The target is a bacterial HicA family toxin from a type II toxin-antitoxin system.

Target sequence: MSKIEKLFGKIKNNPKNVRFEEIEQLLLDIGFEERQARRGSSHYIFYHEKLEKNVVIPKPHKDKHVKPIYIKKALIAIEILERRMD

Starting binder sequence: MEEFIREFSEKLREFRRNPTFRRADELERILEKYRDLEQSDERYDLMSEFYTLLSMYYEEIEEAERRQ

Backbone model:
Amino acid sequence: MSKIEKLFGKIKNNPKNVRFEEIEQLLLDIGFEERQARRGSSHYIFYHEKLEKNVVIPKPHKDKHVKPIYIKKALIAIEILERRMD
Amino acid sequence: MEEFIREFSEKLREFRRNPTFRRADELERILEKYRDLEQSDERYDLMSEFYTLLSMYYEEIEEAERRQ
Repeated sequence: MSKIEKLFGKIKNNPKNVRFEEIEQLLLDIGFEERQARRGSSHYIFYHEKLEKNVVIPKPHKDKHVKPIYIKKALIAIEILERRMD
Repeated sequence: MEEFIREFSEKLREFRRNPTFRRADELERILEKYRDLEQSDERYDLMSEFYTLLSMYYEEIEEAERRQ
């Protein structure tokens, strides 16, 4: 099982306990491009050419987890992308 | 919940028509005002559209403000 598949499974099984760096790394490894919304913004935008909608994730304050709604939105996007790449 | 949607949607329409950093700041203030409100798909979709547009227009807004 690949490092990507292990991280994906970990996040999917416990979306309430995900740090920004974990979901960020997963999205980057899958091929998303990351952009900060603007200088100093806590909001990061993840783009993939095969998806119509971006994934937007606010980076929480230090040592806090990303709110689960954003994790769930990211996971949905990944699942859609997987279907399109197969 | 409905109050956020109405307020944010109105300002988002204004931002779409004329993207400026001032209007972006107004939208971010609304997000902060309602930061403790329950999350929803509709709230996420509006926030996501705003940040997507801001990202798309960022360089144009920055250049336009520099010329003034």

All structures and outcomes described here are computed, not measured, and real binding may differ.

The first step puts serine in place of the binder's loop residue Gln39 and phenylalanine in place of Met47 in helix 3. Predicted binding is reduced, so the starting design remains the template for further substitutions. Gln39 originally touches target Ile69 and hydrogen-bonds to target Tyr70, while Met47 rests against target Val56 and Tyr70. The variant cannot be placed reliably, and neither substitution can be singled out.

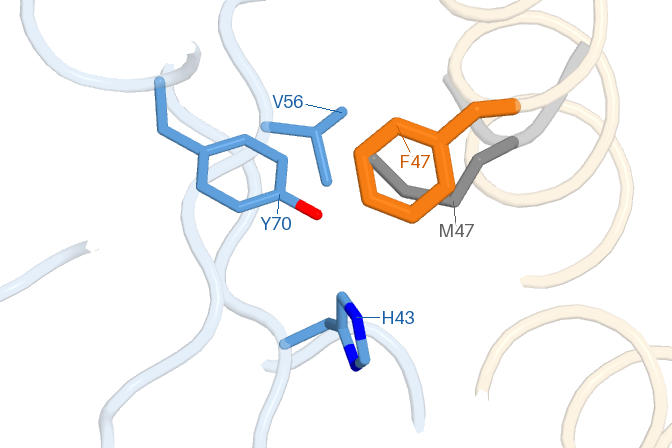
Phenylalanine in place of Met47, near target His43, Val56 and Tyr70, with the old side chain gray, the new one orange and target residues blue. The close-ups each come from a single predicted structure, whose polar contacts are dashed; some don't hold up in repeat predictions, and the text doesn't count them.

Phenylalanine in place of loop residue Ser40, with aspartate in place of Leu54 in helix 3, gives a poorer predicted binder. In the template, Ser40 grazes target Ile69 and Leu54 lies against target Ala37 and Arg38. Losing leucine's nonpolar surface may be costly, although the variant's binding geometry is uncertain.

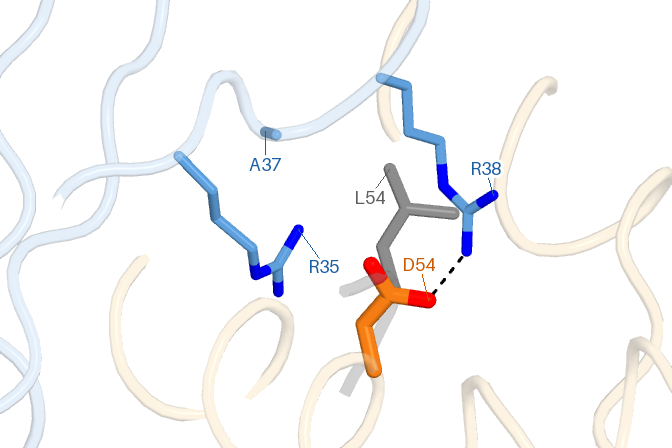
Aspartate in place of Leu54, with target Arg35, Ala37 and Arg38.

Glutamine in place of Phe21 in helix 2 is a predicted loss. The ring only brushes target Arg38, and glutamine makes no lasting contact. However, binder Asp25 and Leu54 also lose their hold on that arginine, suggesting that Phe21 helps position its neighbors.

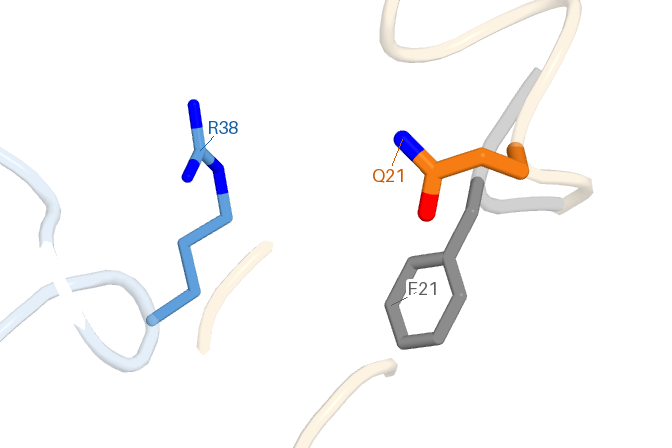
Glutamine in place of Phe21, with target Arg38.

Glutamate in place of Ser55 in helix 3 is predicted to destabilize the complex greatly. Serine lightly touches target Arg35, Ala37 and Ile45, and no dependable arrangement emerges for the variant. Despite the nearby arginine, a carboxylate may be costly to bury beside the two nonpolar residues.

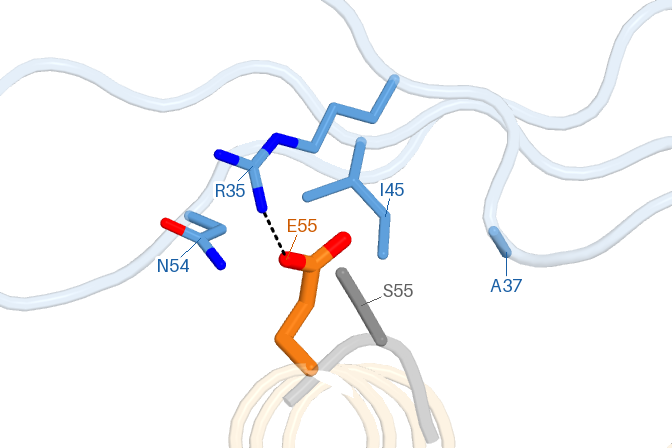
Glutamate in place of Ser55, with target Arg35, Ala37, Ile45 and Asn54.

With glutamate in place of both Gln39 in the loop and Asp41 in helix 3, predicted binding is essentially unchanged, and the template is retained. Glu39 adds a salt bridge to target Lys67, and Glu41 preserves the one to target Lys73. Binder Glu62 loses its bridge to target Arg39, perhaps offsetting the addition.

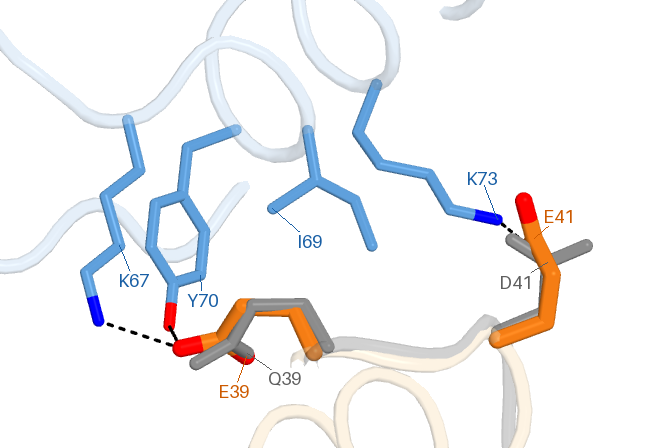
Glutamate in place of Gln39 and Asp41, with target Lys67, Ile69, Tyr70 and Lys73.

Tyrosine in place of Arg43 in helix 3 is a large predicted gain, and the variant becomes the template. Neither side chain contacts the target consistently, so the effect appears indirect. Binder Glu38 now forms a salt bridge with target Lys67, although the binder's Arg35 also approaches that like-charged lysine and some packing is lost elsewhere. Removing a positive charge may suit this basic target surface, but the contacts do not fully explain the size of the effect.

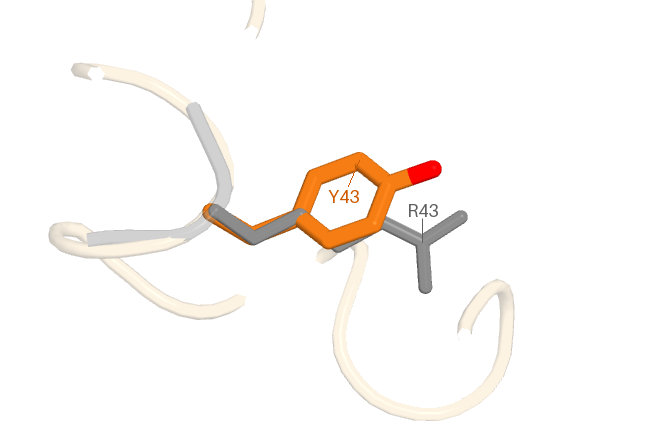
Tyrosine in place of Arg43, with no target residue near enough to show.

The next step puts leucine in place of Tyr58 and lysine in place of Glu59, both in helix 3. Predicted binding is improved, and both enter the template. Tyr58 leans on target Arg38, whereas leucine only skims that region. Lys59 lies against target Arg35 without glutamate's salt bridge, but binder Glu62 switches from target Arg39 to Arg35, and binder Tyr51 regains contact with target Ile45. These rearrangements may account for the gain.

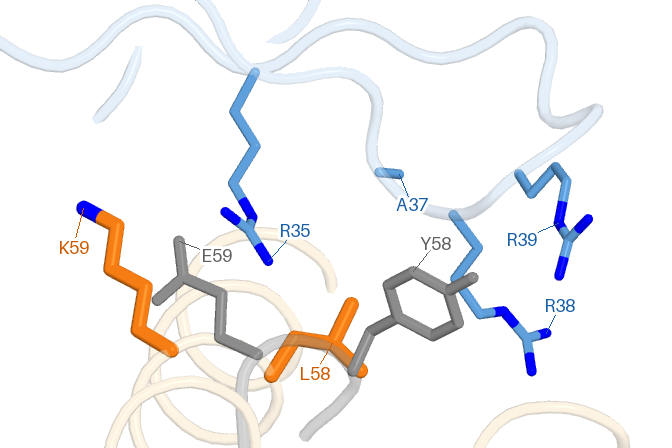
Leucine in place of Tyr58 and lysine in place of Glu59, with target Arg35, Ala37, Arg38 and Arg39.

With tyrosine in place of both Ala24 in helix 2 and Gln39 in the loop, the design is much less likely to bind, by the model. Ala24 sits at the fringe of target Arg38, and Gln39 meets target Ile69. Either ring might crowd its site, but the modelled complex is too uncertain to tell.

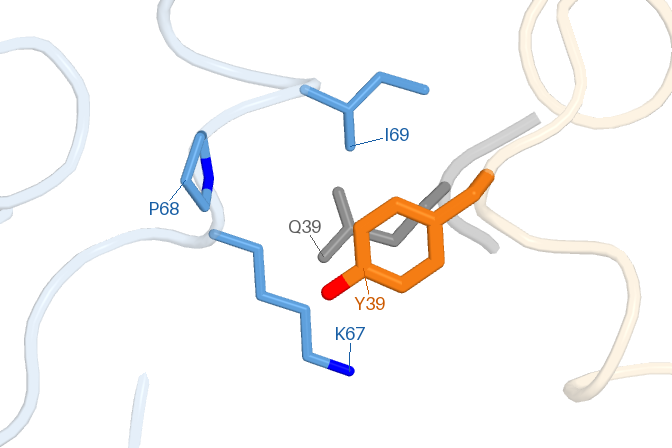
Tyrosine in place of Gln39, with target Lys67, Pro68 and Ile69.

Tyrosine in place of Leu58 restores the original helix 3 residue and gives a poorer predicted binder. The ring recovers its contact with target Arg38, so lost contact cannot explain the result. This reversal does isolate position 58: with Lys59 present, the model prefers leucine.

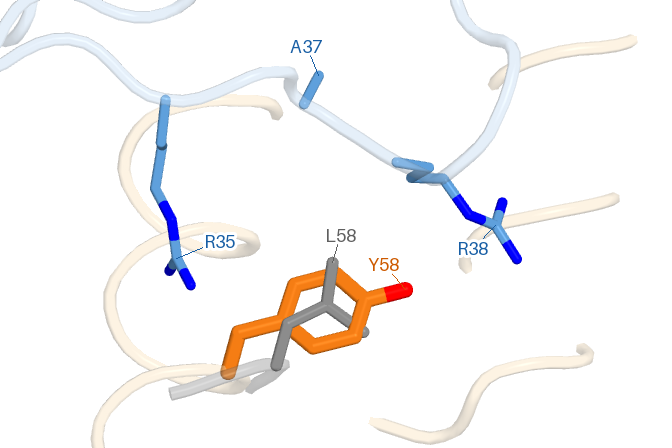
Tyrosine in place of Leu58, with target Arg35, Ala37 and Arg38.

Isoleucine in place of Tyr44 in helix 3 sharply reduces predicted binding. Tyrosine nestles against target Tyr70 and Lys73 and hydrogen-bonds to the backbone of target Val56. Isoleucine keeps the packing and reaches target Ile69, but its side chain cannot make that bond. Binder Glu38 and Asp41 also lose polar contacts, suggesting that Tyr44 anchors this region.

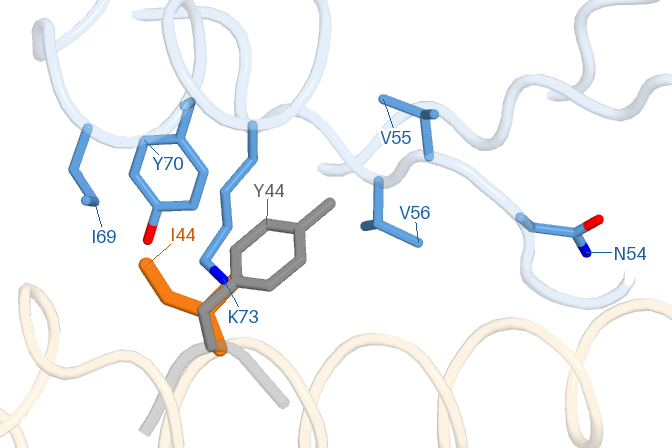
Isoleucine in place of Tyr44, with target residues including Val56, Ile69, Tyr70 and Lys73.

Tyrosine in place of Ser55 and arginine in place of Ala64, both in helix 3, are predicted to stabilize the complex, and the template takes both. Where serine hardly reaches, Tyr55 lies against target Arg35, Ile45 and Tyr47, and binder Leu58 now settles against the same arginine. Position 64 has no persistent target contact before or after. The ring's broad surface is the likelier cause, though it is not tested alone.

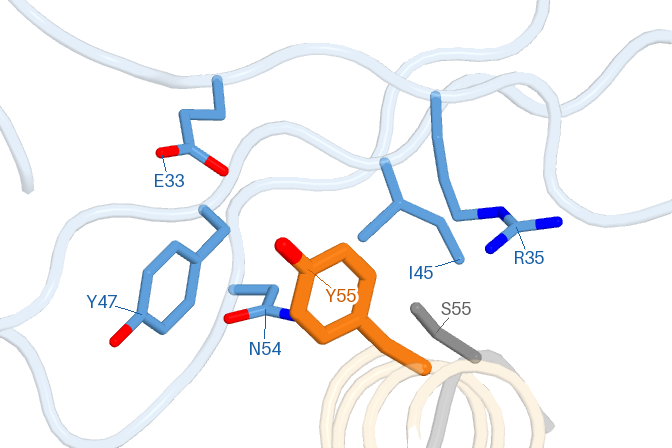
Tyrosine in place of Ser55, with target residues including Arg35, Ile45 and Tyr47.

Glycine in place of Asp25 in helix 2, with arginine in place of Glu62 in helix 3, is a predicted loss. Their respective salt bridges to target Arg38 and Arg35 disappear, and Arg62 brings a like charge beside the latter. Glycine may also loosen the helix, so either substitution could be responsible.

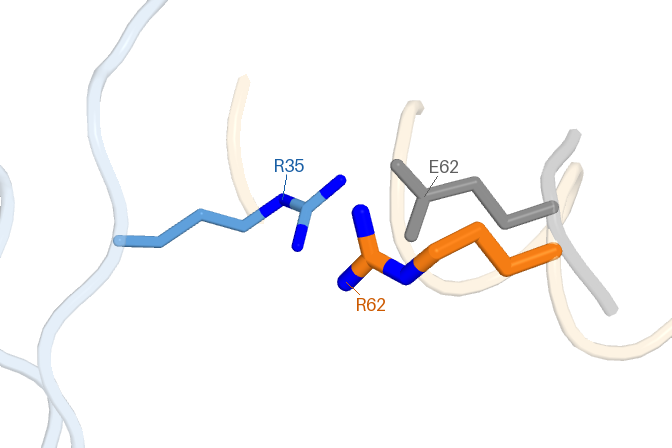
Arginine in place of Glu62, with target Arg35.

Glutamine in place of the binder's Arg35 in helix 2 and leucine in place of Asp41 in helix 3 make a far poorer predicted binder. Neither residue at position 35 engages the target steadily. Asp41 pairs with target Lys72 and Lys73, whereas leucine only grazes target Ile69 and Lys73. The missing salt bridges are the more plausible cause.

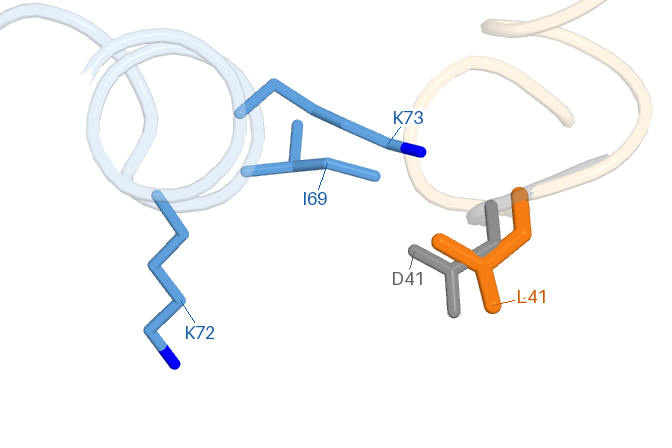
Leucine in place of Asp41, with target Ile69, Lys72 and Lys73.

The next step puts tryptophan in place of Asp25 and tyrosine in place of Glu38, both in helix 2. Predicted binding is greatly reduced. In the template, these acids pair with target Arg38 and Lys67, respectively. The variant has no trustworthy placement, but neutral rings could not supply either salt bridge.

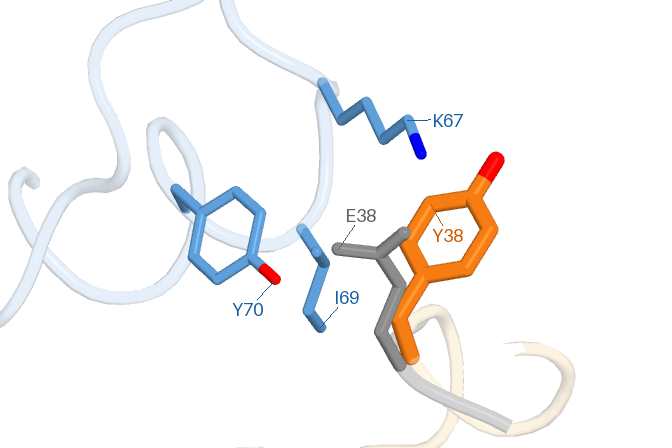
Tyrosine in place of Glu38, superimposed on the template's pose, with target Lys67, Ile69 and Tyr70.

Aspartate in place of Glu28 in helix 2 and leucine in place of Lys59 in helix 3 are predicted to destabilize the complex strongly. The shorter acid still bridges to target Arg38, and position 59 stays marginal to target Arg35, so local contacts explain little. Binder Gln39, Asp41 and Met47 lose contacts farther away, which may reflect a shift in how the binder sits.

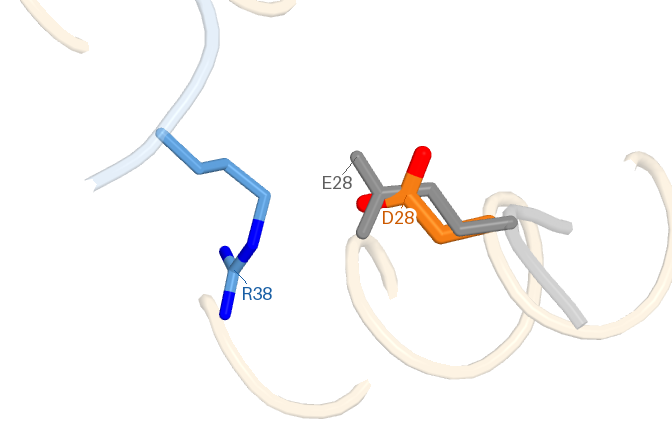
Aspartate in place of Glu28, with target Arg38.

With glycine in place of loop residue Gln39 and serine in place of Tyr55 in helix 3, the design is less likely to bind, by the model. Glycine gives up target Lys67 and scarcely reaches Ile69, while serine loses target Tyr47 and keeps only faint contact with Arg35 and Ile45. This fits a useful role for Tyr55, although the loop substitution may contribute.

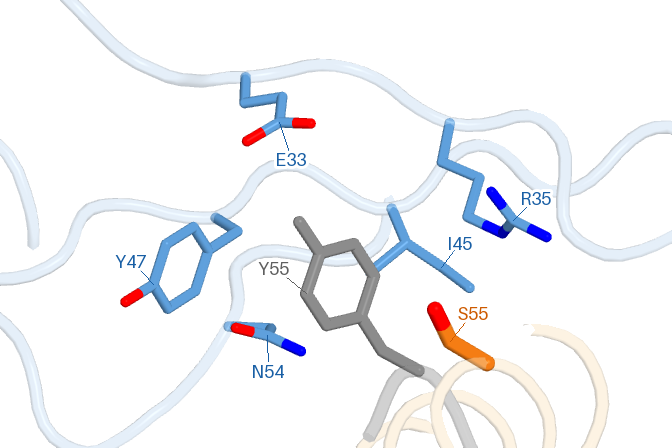
Serine in place of Tyr55, with target residues including Arg35, Ile45 and Tyr47.

Valine in place of Glu38 in helix 2 produces a large predicted loss. Valine touches target Tyr70, but replaces neither glutamate's hydrogen bond to it nor the salt bridge to target Lys67. Binder Gln39, Asp41 and Met47 also lose contacts, so Glu38 probably helps hold this whole patch together.

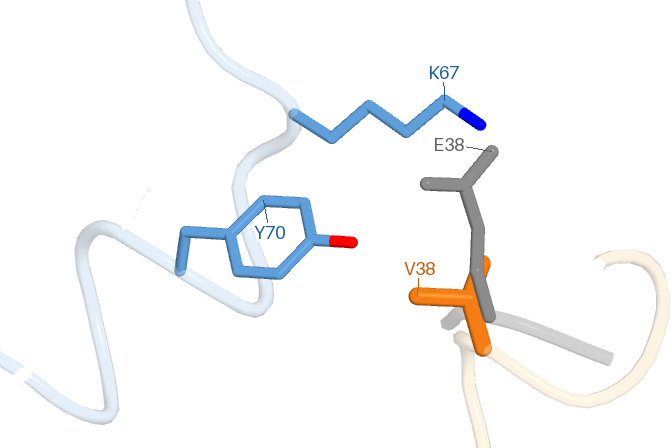
Valine in place of Glu38, with target Lys67 and Tyr70.

The best design is the template carrying Tyr43, Tyr55, Leu58, Lys59 and Arg64. It is a far better predicted binder than the starting design, and its interface is modelled with confidence.

Final binder sequence: MEEFIREFSEKLREFRRNPTFRRADELERILEKYRDLEQSDEYYDLMSEFYTLLYMYLKEIEERERRQ

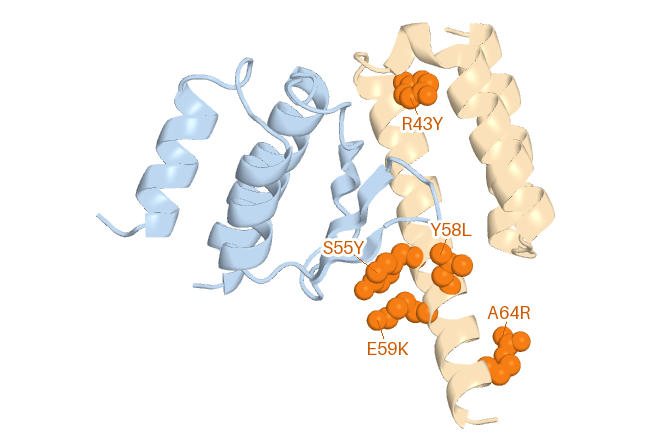
The final complex, with the target pale blue, the binder pale orange and side chains that differ from the start as orange spheres.

The predictions favor a binder with acidic side chains around an aromatic and nonpolar center. Binder Asp25 and Glu28 pair with target Arg38, Glu38 with target Lys67, Asp41 with target Lys72 and Lys73, Asp45 with target Lys73, and Glu62 with target Arg35. In the center, binder Tyr44 hydrogen-bonds to the target backbone, while Met47, Tyr51 and Tyr55 cover the target's strand surface around Ile45 and Val56.

Single substitutions support the binder's Phe21, Glu38, Tyr43, Tyr44 and Leu58, including positions with little direct contact. Support for Gln39, Asp41 and Tyr55 comes from paired substitutions and is less certain. The predictions argue against glutamate at binder position 55, arginine at 43, losing the tyrosine at 44, and replacing the salt-bridging acids with neutral or positive side chains.